Minibinder variants against a Blautia MazG domain protein

The target is the NTP pyrophosphohydrolase MazG putative catalytic core domain-containing protein from Blautia.

Target sequence: METWKNRDMIYDVVIGAVEEGNANPEVKTVFGEDSLCEKLYEKIYQTKEKLSQRLGKEGEEDADIEKIINNMFDICRIVGNKMYEYGKMDTSK

Starting binder sequence: MTDQEILLFYLDLGEERGDAAAKEIKEEEGDEDAPETKRKVRRVRRYYFLQGLVAAAAIILALRRSS

Folding the sequences together gives this model.
């Protein structure tokens, strides 16, 4: 019964919008220190900085845009997998 | 608008929102060098930046599908 009232908070913790808390102690962010998602985010940001500083035109810029978008999709997949795991735990009782 | 222009526009918007949220956290916490404050600042900056990225990617990919 109590699991339904915290559903919206699970996503916010998982995506790192809200700090992990005592209400759902088993729910962890995917952006933990040294996590894959934190590394993907850092690479996105570094590549965006390269794009912002570059005076060049095409080619390398297109590759950097693709890296940013692909890393975003990898993060989305990991978040989705985590939400599926938590959904299974919620119904397993 | 080029894909780069769309991307940088929305990522810059996300950074602006993150900086505003970070400023509020630093003012509320009083010690911006405290480890807990730094974690909160990093968290909100990352969140808003990725929010901007999702918006930019949706627009870029939709435009690519129409061509």
């Amino acid at each position: 019964m109590e699991t339904w009232k915290n559903r919206d908070m699970i996503y916010d913790v998982v995506i790192g919008a809200v700090e992990e808390g005592n209400a759902n102690p088993e729910v962890k962010t995917v952006f933990g220190e040294d996590s894959l998602c934190e590394k993907l985010y850092e690479k996105i940001y570094q590549t965006k900085e390269k794009l912002s500083q570059r005076l060049g035109k095409e080619g390398e810029e297109d590759a950097d845009i693709e890296k940013i978008i692909n890393n975003m999709f990898d993060i989305c997949r990991i978040v989705g997998n985590k939400m599926y795991e938590y959904g299974k735990m919620d119904t397993s009782k | 608008m080029t894909d780069q222009e769309i991307l940088l526009f929305y990522l810059d918007l996300g950074e602006e929102r993150g900086d505003a949220a970070a400023k509020e956290i630093k003012e509320e916490e009083g010690d911006e060098d405290a480890p807990e404050t730094k974690r909160k600042v990093r968290r909100v900056r990352r969140y808003y930046f990725l929010q901007g990225l999702v918006a930019a990617a949706a627009i870029i990919l939709a435009l690519r599908r129409s061509s």

Every structure here is a prediction, and every binding outcome is inferred from those predictions rather than measured.

The first variant adds Q4K and D12N to the starting design and is predicted to strengthen binding. In the binder's first helix, Gln4 hydrogen-bonds to the backbone of target Leu51 and rests against Glu61. Lys4 keeps both contacts, and its positive charge adds a salt bridge to Glu61. Binder Asn12 hydrogen-bonds to target Lys48 where aspartate made a salt bridge, and binder Leu8 gains contact with target Ser52. The new charge pair is a plausible source of the gain, though the mutations are not separated. This variant becomes the template, the best design so far, on which further mutations are made.

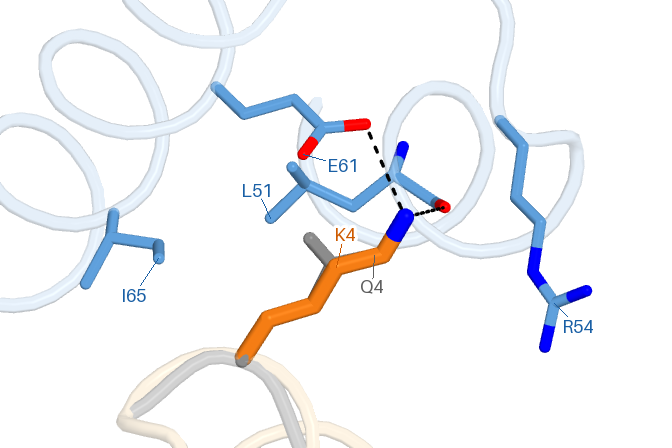
Q4K beside target Leu51, Arg54, Glu61 and Ile65, with the old side chain in gray, the new one in orange and target residues in blue. Here and below, any dashes link polar atoms that lie close in one sampled model; only those that persist from model to model count as bonds in the text.

Combining K4E, L8M and R46Q is predicted to weaken binding sharply, and the binder can no longer be placed reliably on the target. In the template, Lys4 pairs with target Glu61, and Leu8 lies against target Leu51 and Ser52. Arg46, in the binder's second helix, pairs with target Glu38 while leaning on Phe31 and Tyr41. Taking positive partners away from these glutamates may explain the loss, but no single mutation can be blamed.

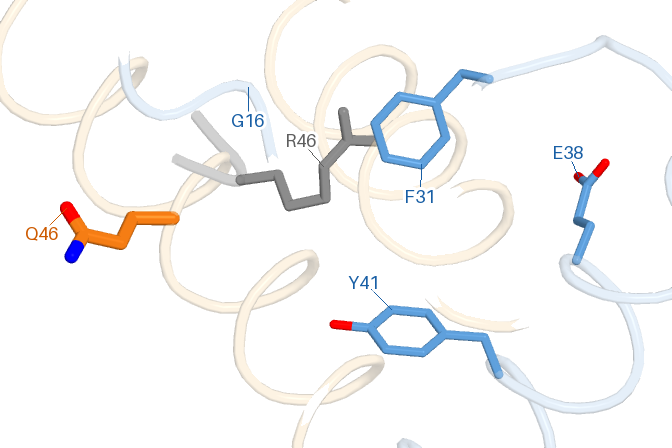
R46Q with target Gly16, Phe31, Glu38 and Tyr41.

A variant with D3L, K4L and L61M is also predicted to weaken binding greatly. Binder Leu3 only grazes target Ile65, as the aspartate did, and binder Met61 keeps the leucine's contact with target Phe73. The clearest change is at binder position 4, where leucine nestles among target Leu51, Leu55, Glu61 and Ile65 but forms neither the salt bridge nor the hydrogen bond. Added nonpolar contact seems a poor exchange for them.

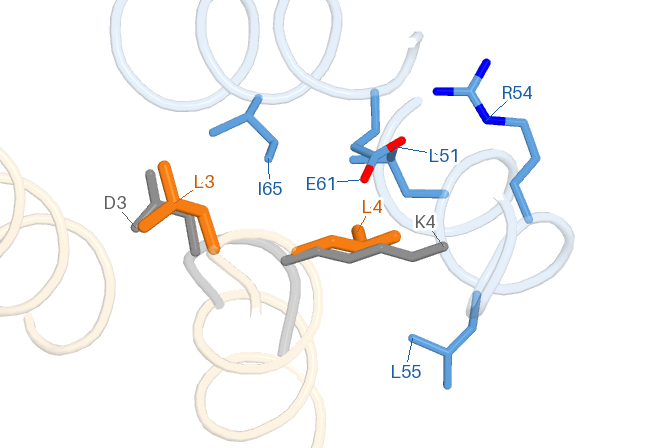
K4L and D3L near target Leu51, Leu55, Glu61 and Ile65.

Together, K4A and Y47F are predicted to weaken binding by a wide margin. Binder Ala4 still touches target Glu61, but has no charge to pair with it and no side-chain donor for the Leu51 backbone. Binder Phe47 sits against target Ile15 and Ala17 just as the tyrosine did, and binder Leu8 picks up target Leu55. The contacts point more toward the missing lysine than the missing hydroxyl, although either could contribute.

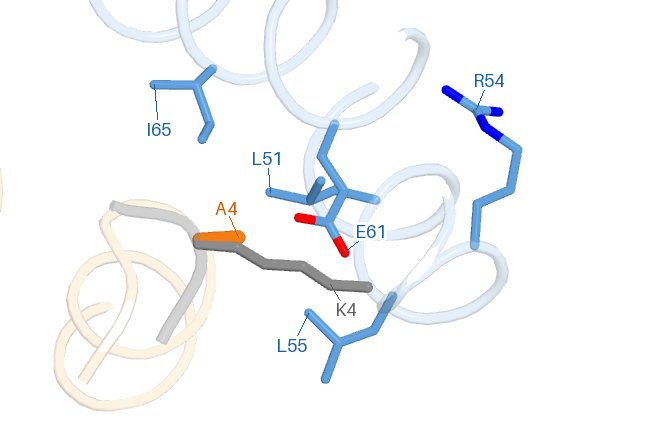
K4A among target Leu51, Arg54, Leu55, Glu61 and Ile65.

Next come K4Y, N12E and Y47W, which are predicted to weaken binding severely. No dependable complex emerges, so the new contacts are unknown. The mutations remove the lysine that pairs with target Glu61, replace the asparagine that hydrogen-bonds to target Lys48, and enlarge the ring beside target Ile15 and Ala17. Lost charge pairing and added bulk are both possible causes.

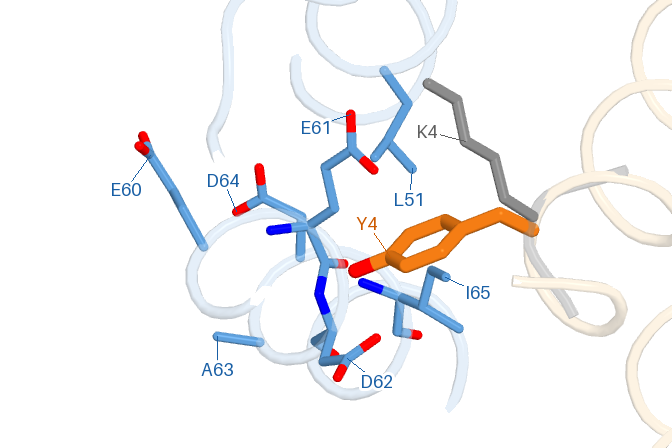
K4Y overlaid on the template's pose, with nearby target residues including Leu51, Glu61, Asp62 and Ile65.

Pairing K4A with K26E is predicted to weaken binding greatly, leaving the binder's position uncertain. Alanine again removes the partner of target Glu61. Binder Lys26 has no lasting target contact in the template, so any effect of reversing its charge would presumably be indirect, through the binder's fold or overall charge.

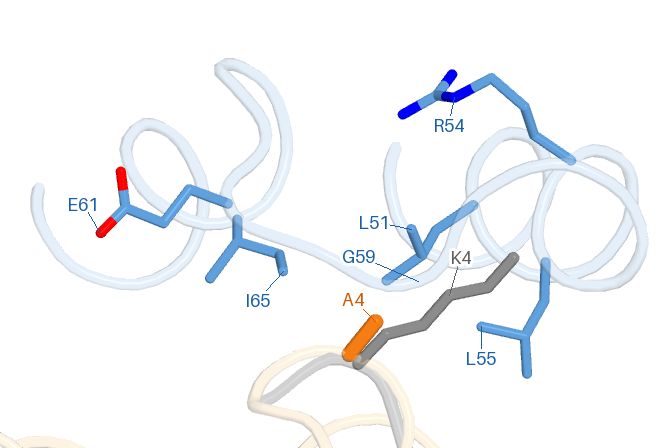
K4A with target Leu51, Arg54, Leu55, Gly59, Glu61 and Ile65.

On its own, R42V is predicted to weaken binding. Arg42, in the binder's second helix, forms a salt bridge with target Glu38, whereas the short, uncharged valine makes no persistent contact. This suggests that the bridge is useful even with binder Arg46 engaging the same glutamate, though valine's lower preference for helices could also count. The template keeps Arg42.

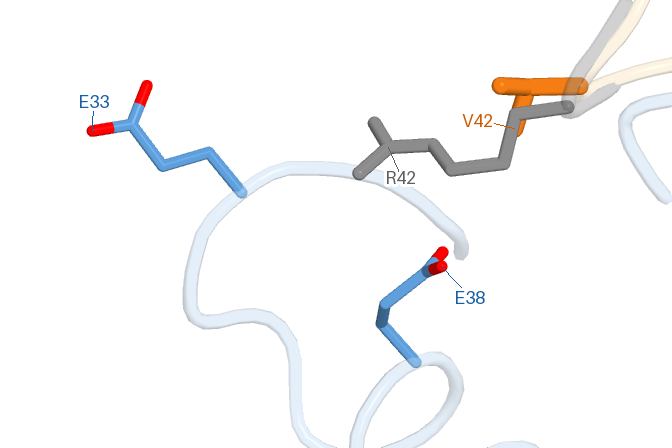
R42V near target Glu33 and Glu38.

The charge reversal R39D is predicted to strengthen binding. Binder Arg39 has no consistent target contact, and Asp39 lies near target Glu19, a meeting of negative charges that would ordinarily be unfavorable. The contacts do not explain the gain. One possibility is that aspartate eases repulsion within this arginine-rich stretch of the binder's second helix. R39D is carried into the template.

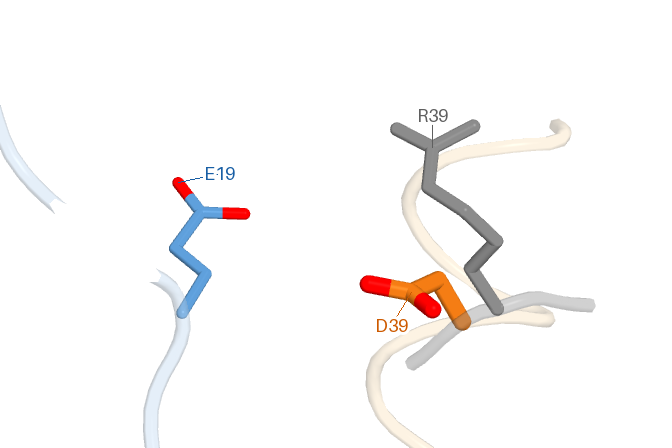
R39D beside target Glu19.

Adding D3E, V54T and A57V is predicted to strengthen binding further. Where binder Ala57 touched only target Met72, the larger valine reaches across Ile69, Met72 and Phe73. Binder Thr54 only brushes Met72, against which Val54 had rested, and binder Glu3 trades a faint contact with target Ile65 for a place near the similarly charged Glu66.

Elsewhere, binder Leu7 loses target Ile65, binder Leu50 loses target Tyr41, and binder Arg43 loses its salt bridge to target Glu19. Fuller coverage of the hydrophobic patch by Val57 may outweigh these losses, but its effect is not isolated. All three mutations enter the template.

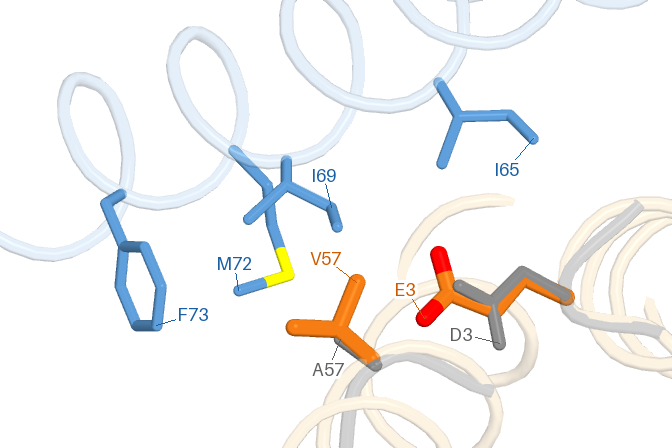
A57V and D3E with target Ile65, Ile69, Met72 and Phe73.

Against this updated template, K4A with R17K is predicted to weaken binding. The template's Lys4 now sits near the positive target Arg54 and lacks the hydrogen bond to Leu51, but it still pairs with Glu61. Ala4 touches target Leu51 and Glu61 without that pairing. Binder Leu7 regains target Ile65, and binder Leu8 exchanges target Lys48 for Leu55. Neither residue at binder position 17 holds a target contact, so the lost salt bridge is the likelier cause.

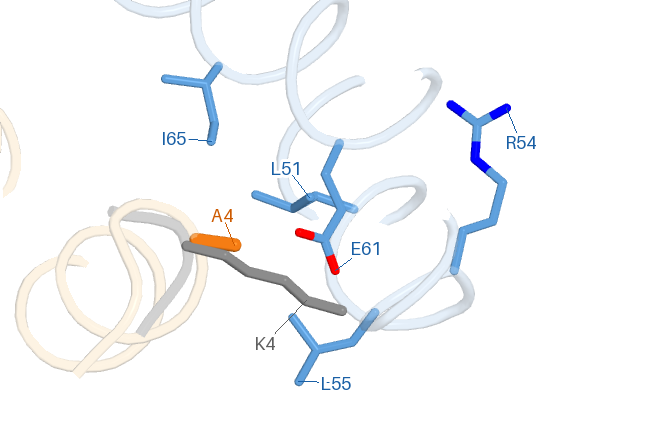
K4A next to target Leu51, Arg54, Leu55, Glu61 and Ile65.

The variant carrying E3D and K4E is predicted to weaken binding drastically and yields no trustworthy bound arrangement. Aspartate at binder position 3 was compatible with earlier templates, so suspicion falls mainly on Glu4. It would put a negative charge beside target Glu61, and any attraction to nearby Arg54 appears insufficient to compensate.

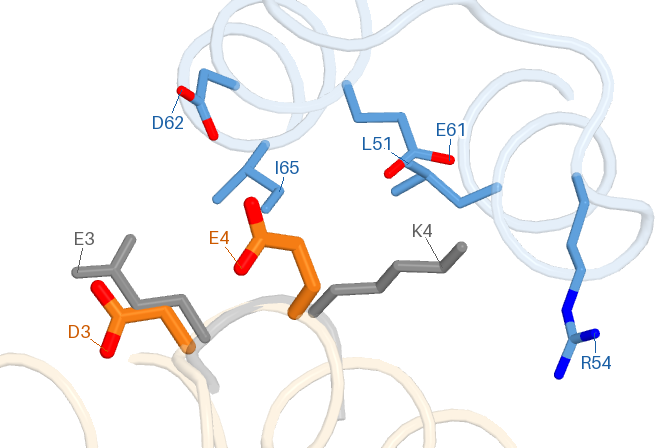
K4E and E3D overlaid on the template's pose, near target Leu51, Arg54, Glu61, Asp62 and Ile65.

K4A, D39R and Y47F in combination are predicted to weaken binding. Binder Ala4 touches target Leu51 and gives up Glu61, while binder Phe47 preserves the contact with target Ala17. Restoring binder Arg39 removes the like-charge approach to target Glu19, but undoes an earlier gain. Binder Leu7 again picks up target Ile65, Leu8 shifts from target Lys48 to Leu55, and Arg42 adds a salt bridge to target Glu42. These additions apparently do not offset what is given up.

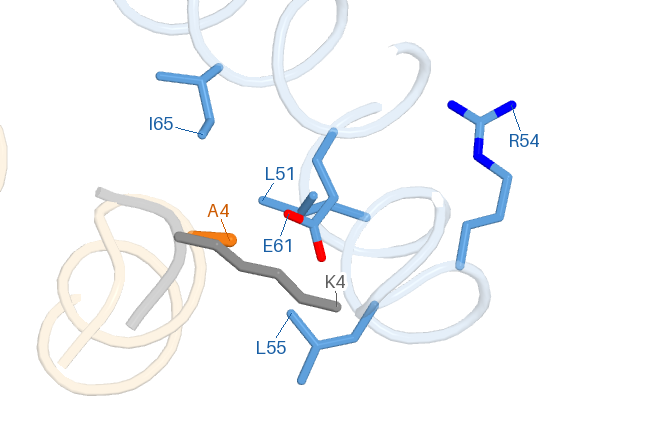
K4A shown with target Leu51, Arg54, Leu55, Glu61 and Ile65.

Made alone, K4A is predicted to weaken binding. Alanine stays in contact with target Leu51 and Glu61, but the salt bridge is gone. Binder Leu7 and Leu8 rearrange as in the previous variant, binder Arg43 recovers its bridge to target Glu19, and binder Glu3 is no longer close to target Glu66. Some of these shifts look favorable, so the net loss is good evidence that Lys4 matters, most likely through its pairing with Glu61.

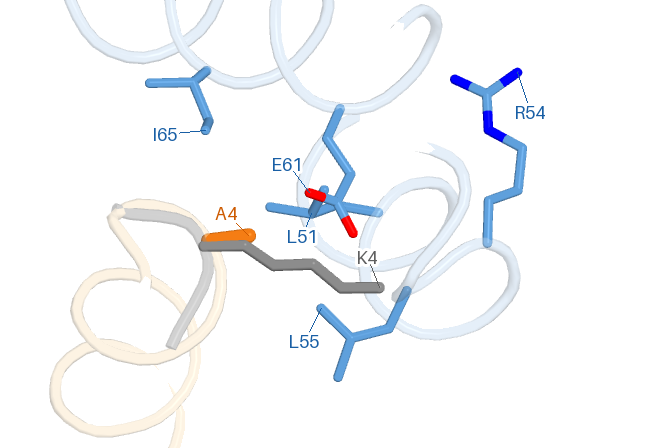
K4A and the surrounding target residues Leu51, Arg54, Leu55, Glu61 and Ile65.

L61V is predicted to leave binding about the same. Binder Leu61 lies against target Phe73, which the shorter valine scarcely reaches, and binder Arg43 regains its salt bridge to target Glu19. Either close contact at this end of the helix contributes little, or the changes balance. The template retains Leu61.

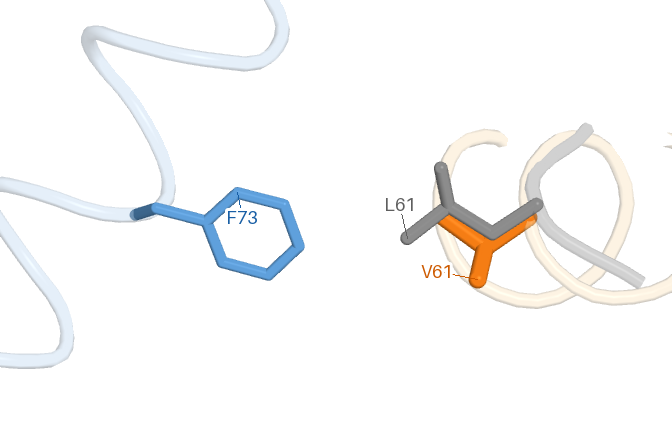
L61V beside target Phe73.

Introducing L13Q, F49Y and L50F is predicted to weaken binding substantially. Binder position 13 has no regular target contact before or after. Binder Tyr49 keeps target Tyr41 and Tyr45 but loses Ile44, while binder Phe50 meets target Met72 and Ile75 instead of the leucine's partner, Phe31. An added hydroxyl and a bulkier ring may fit poorly in this hydrophobic region, though their effects cannot be told apart from each other or from that of Gln13 on the fold.

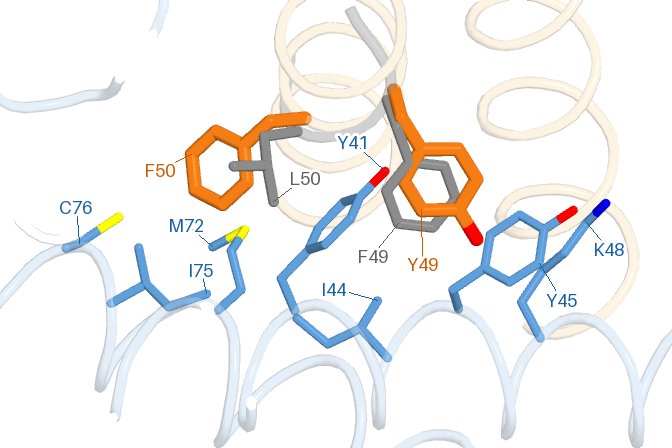
F49Y and L50F among target residues including Tyr41, Ile44, Tyr45, Met72 and Ile75.

With R65A, predicted binding is essentially unchanged. Neither arginine nor alanine at this position near the binder's C-terminus keeps a target contact, which fits the neutral result. Elsewhere, binder Arg43 gains the bridge to target Glu19 and binder Val57 loses touch with target Phe73. The mutation is not kept.

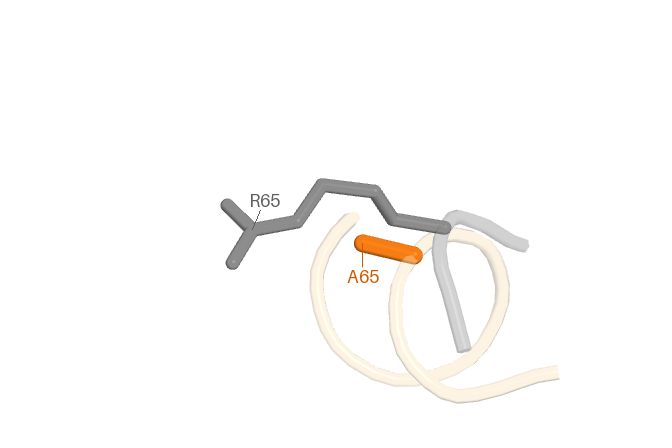
R65A, with no target residue close enough to be drawn.

The mutations K4I, T54L and R64W are predicted to weaken binding heavily, and the complex has no well-defined arrangement. They remove the charges that let binder Lys4 pair with target Glu61 and binder Arg64 with target Glu66, and they enlarge a side chain that only skims target Met72. Losing salt bridges on both helices is a reasonable explanation, with crowding another possibility.

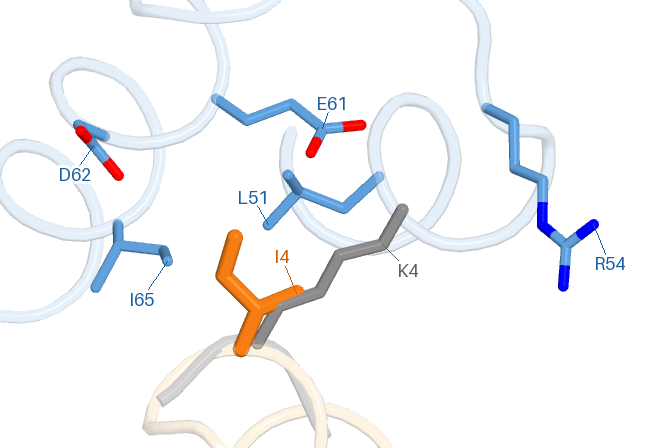
K4I overlaid on the template's pose, beside target Leu51, Arg54, Glu61, Asp62 and Ile65.

The single mutation R46Y is predicted to weaken binding severely, with no reliable placement of the binder. In the template, Arg46 hydrogen-bonds to the backbone of target Gly16, lies against Phe31 and Tyr41, and forms a salt bridge with Glu38. Tyrosine could in principle meet the aromatic rings, but it lacks the charge and the spread of hydrogen-bond donors of a guanidinium group. Arg46 thus appears to be an anchor.

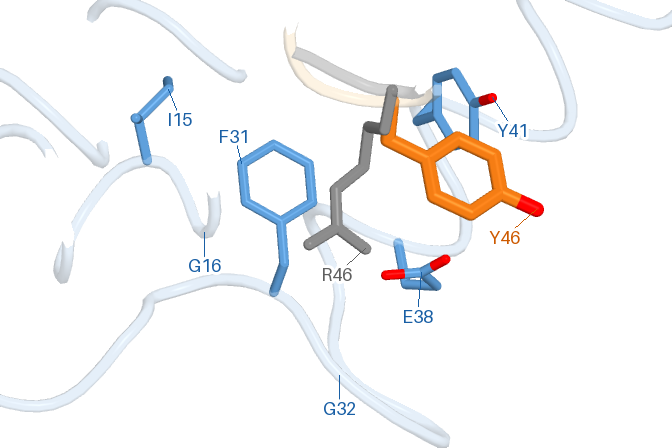
R46Y overlaid on the template's pose, with target residues including Gly16, Phe31, Glu38 and Tyr41.

A variant combining E3M, N12L and R46K is predicted to weaken binding greatly, again without a credible bound structure. Methionine removes the binder's negative charge near target Glu66, and leucine cannot make Asn12's hydrogen bond to target Lys48. Lysine keeps the charge at binder position 46 but may be unable to engage target Gly16 and Glu38 together. Charge alone may therefore be insufficient there, although the accompanying mutations leave this open.

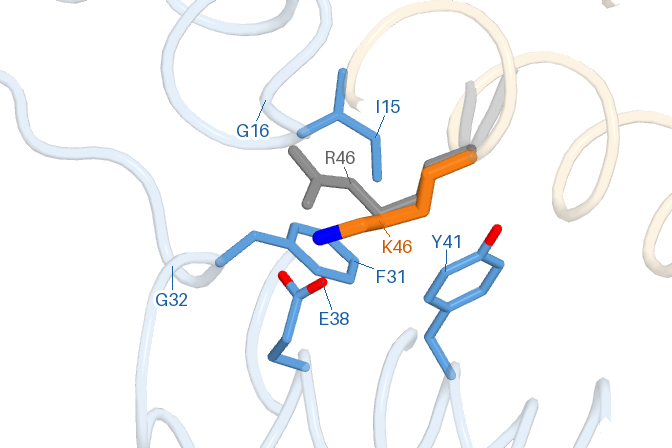
R46K overlaid on the template's pose, near target residues including Gly16, Phe31, Glu38 and Tyr41.

The best design overall is the template carrying D3E, Q4K, D12N, R39D, V54T and A57V. It is predicted to bind far more strongly than the starting design, and its interface is modelled with confidence.

Final binder sequence: MTEKEILLFYLNLGEERGDAAAKEIKEEEGDEDAPETKDKVRRVRRYYFLQGLTAAVAIILALRRSS

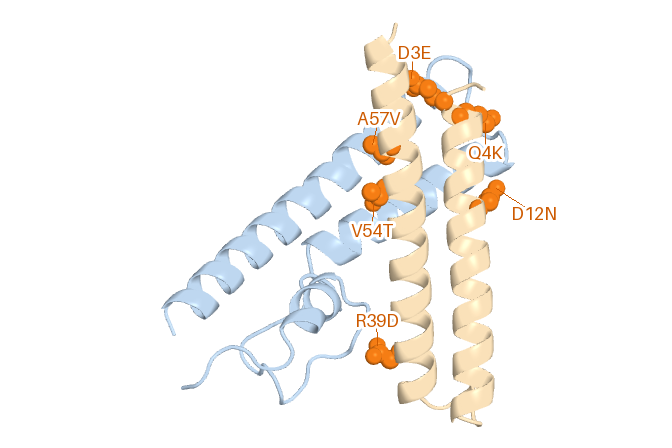
The whole final complex, with the target in pale blue, the binder in pale orange and side chains that differ from the start as orange spheres.

The predictions favor a binder that combines hydrophobic contact with positive side chains placed at the target's glutamates. Single mutations give the firmest support to binder Arg46, which links target Glu38, the Gly16 backbone and the rings of Phe31 and Tyr41, followed by binder Lys4 at target Glu61 and binder Arg42 at Glu38. Binder Arg64 pairs with target Glu66 but is not tested alone. Positive charge is not favored everywhere, since aspartate does better than arginine at binder position 39 and Arg65 appears dispensable.

On the hydrophobic face, the favored design sets Phe49 against target Tyr41, Ile44 and Tyr45, Leu50 against target Phe31, Leu53 against target Ile44 and Met72, and Val57 across target Ile69, Met72 and Phe73. Binder position 61 accepts leucine or valine. In the first helix, binder Leu7 meets target Ile68, while binder Leu8, Leu11, Asn12 and Glu15 surround target Lys48 with nonpolar contact, a hydrogen bond and a salt bridge.

The predictions argue against acidic or nonpolar residues at binder position 4 and against replacing Arg42 or Arg46. On the less certain evidence of combined mutations, they also discourage enlarging the side chains at binder positions 49 and 50.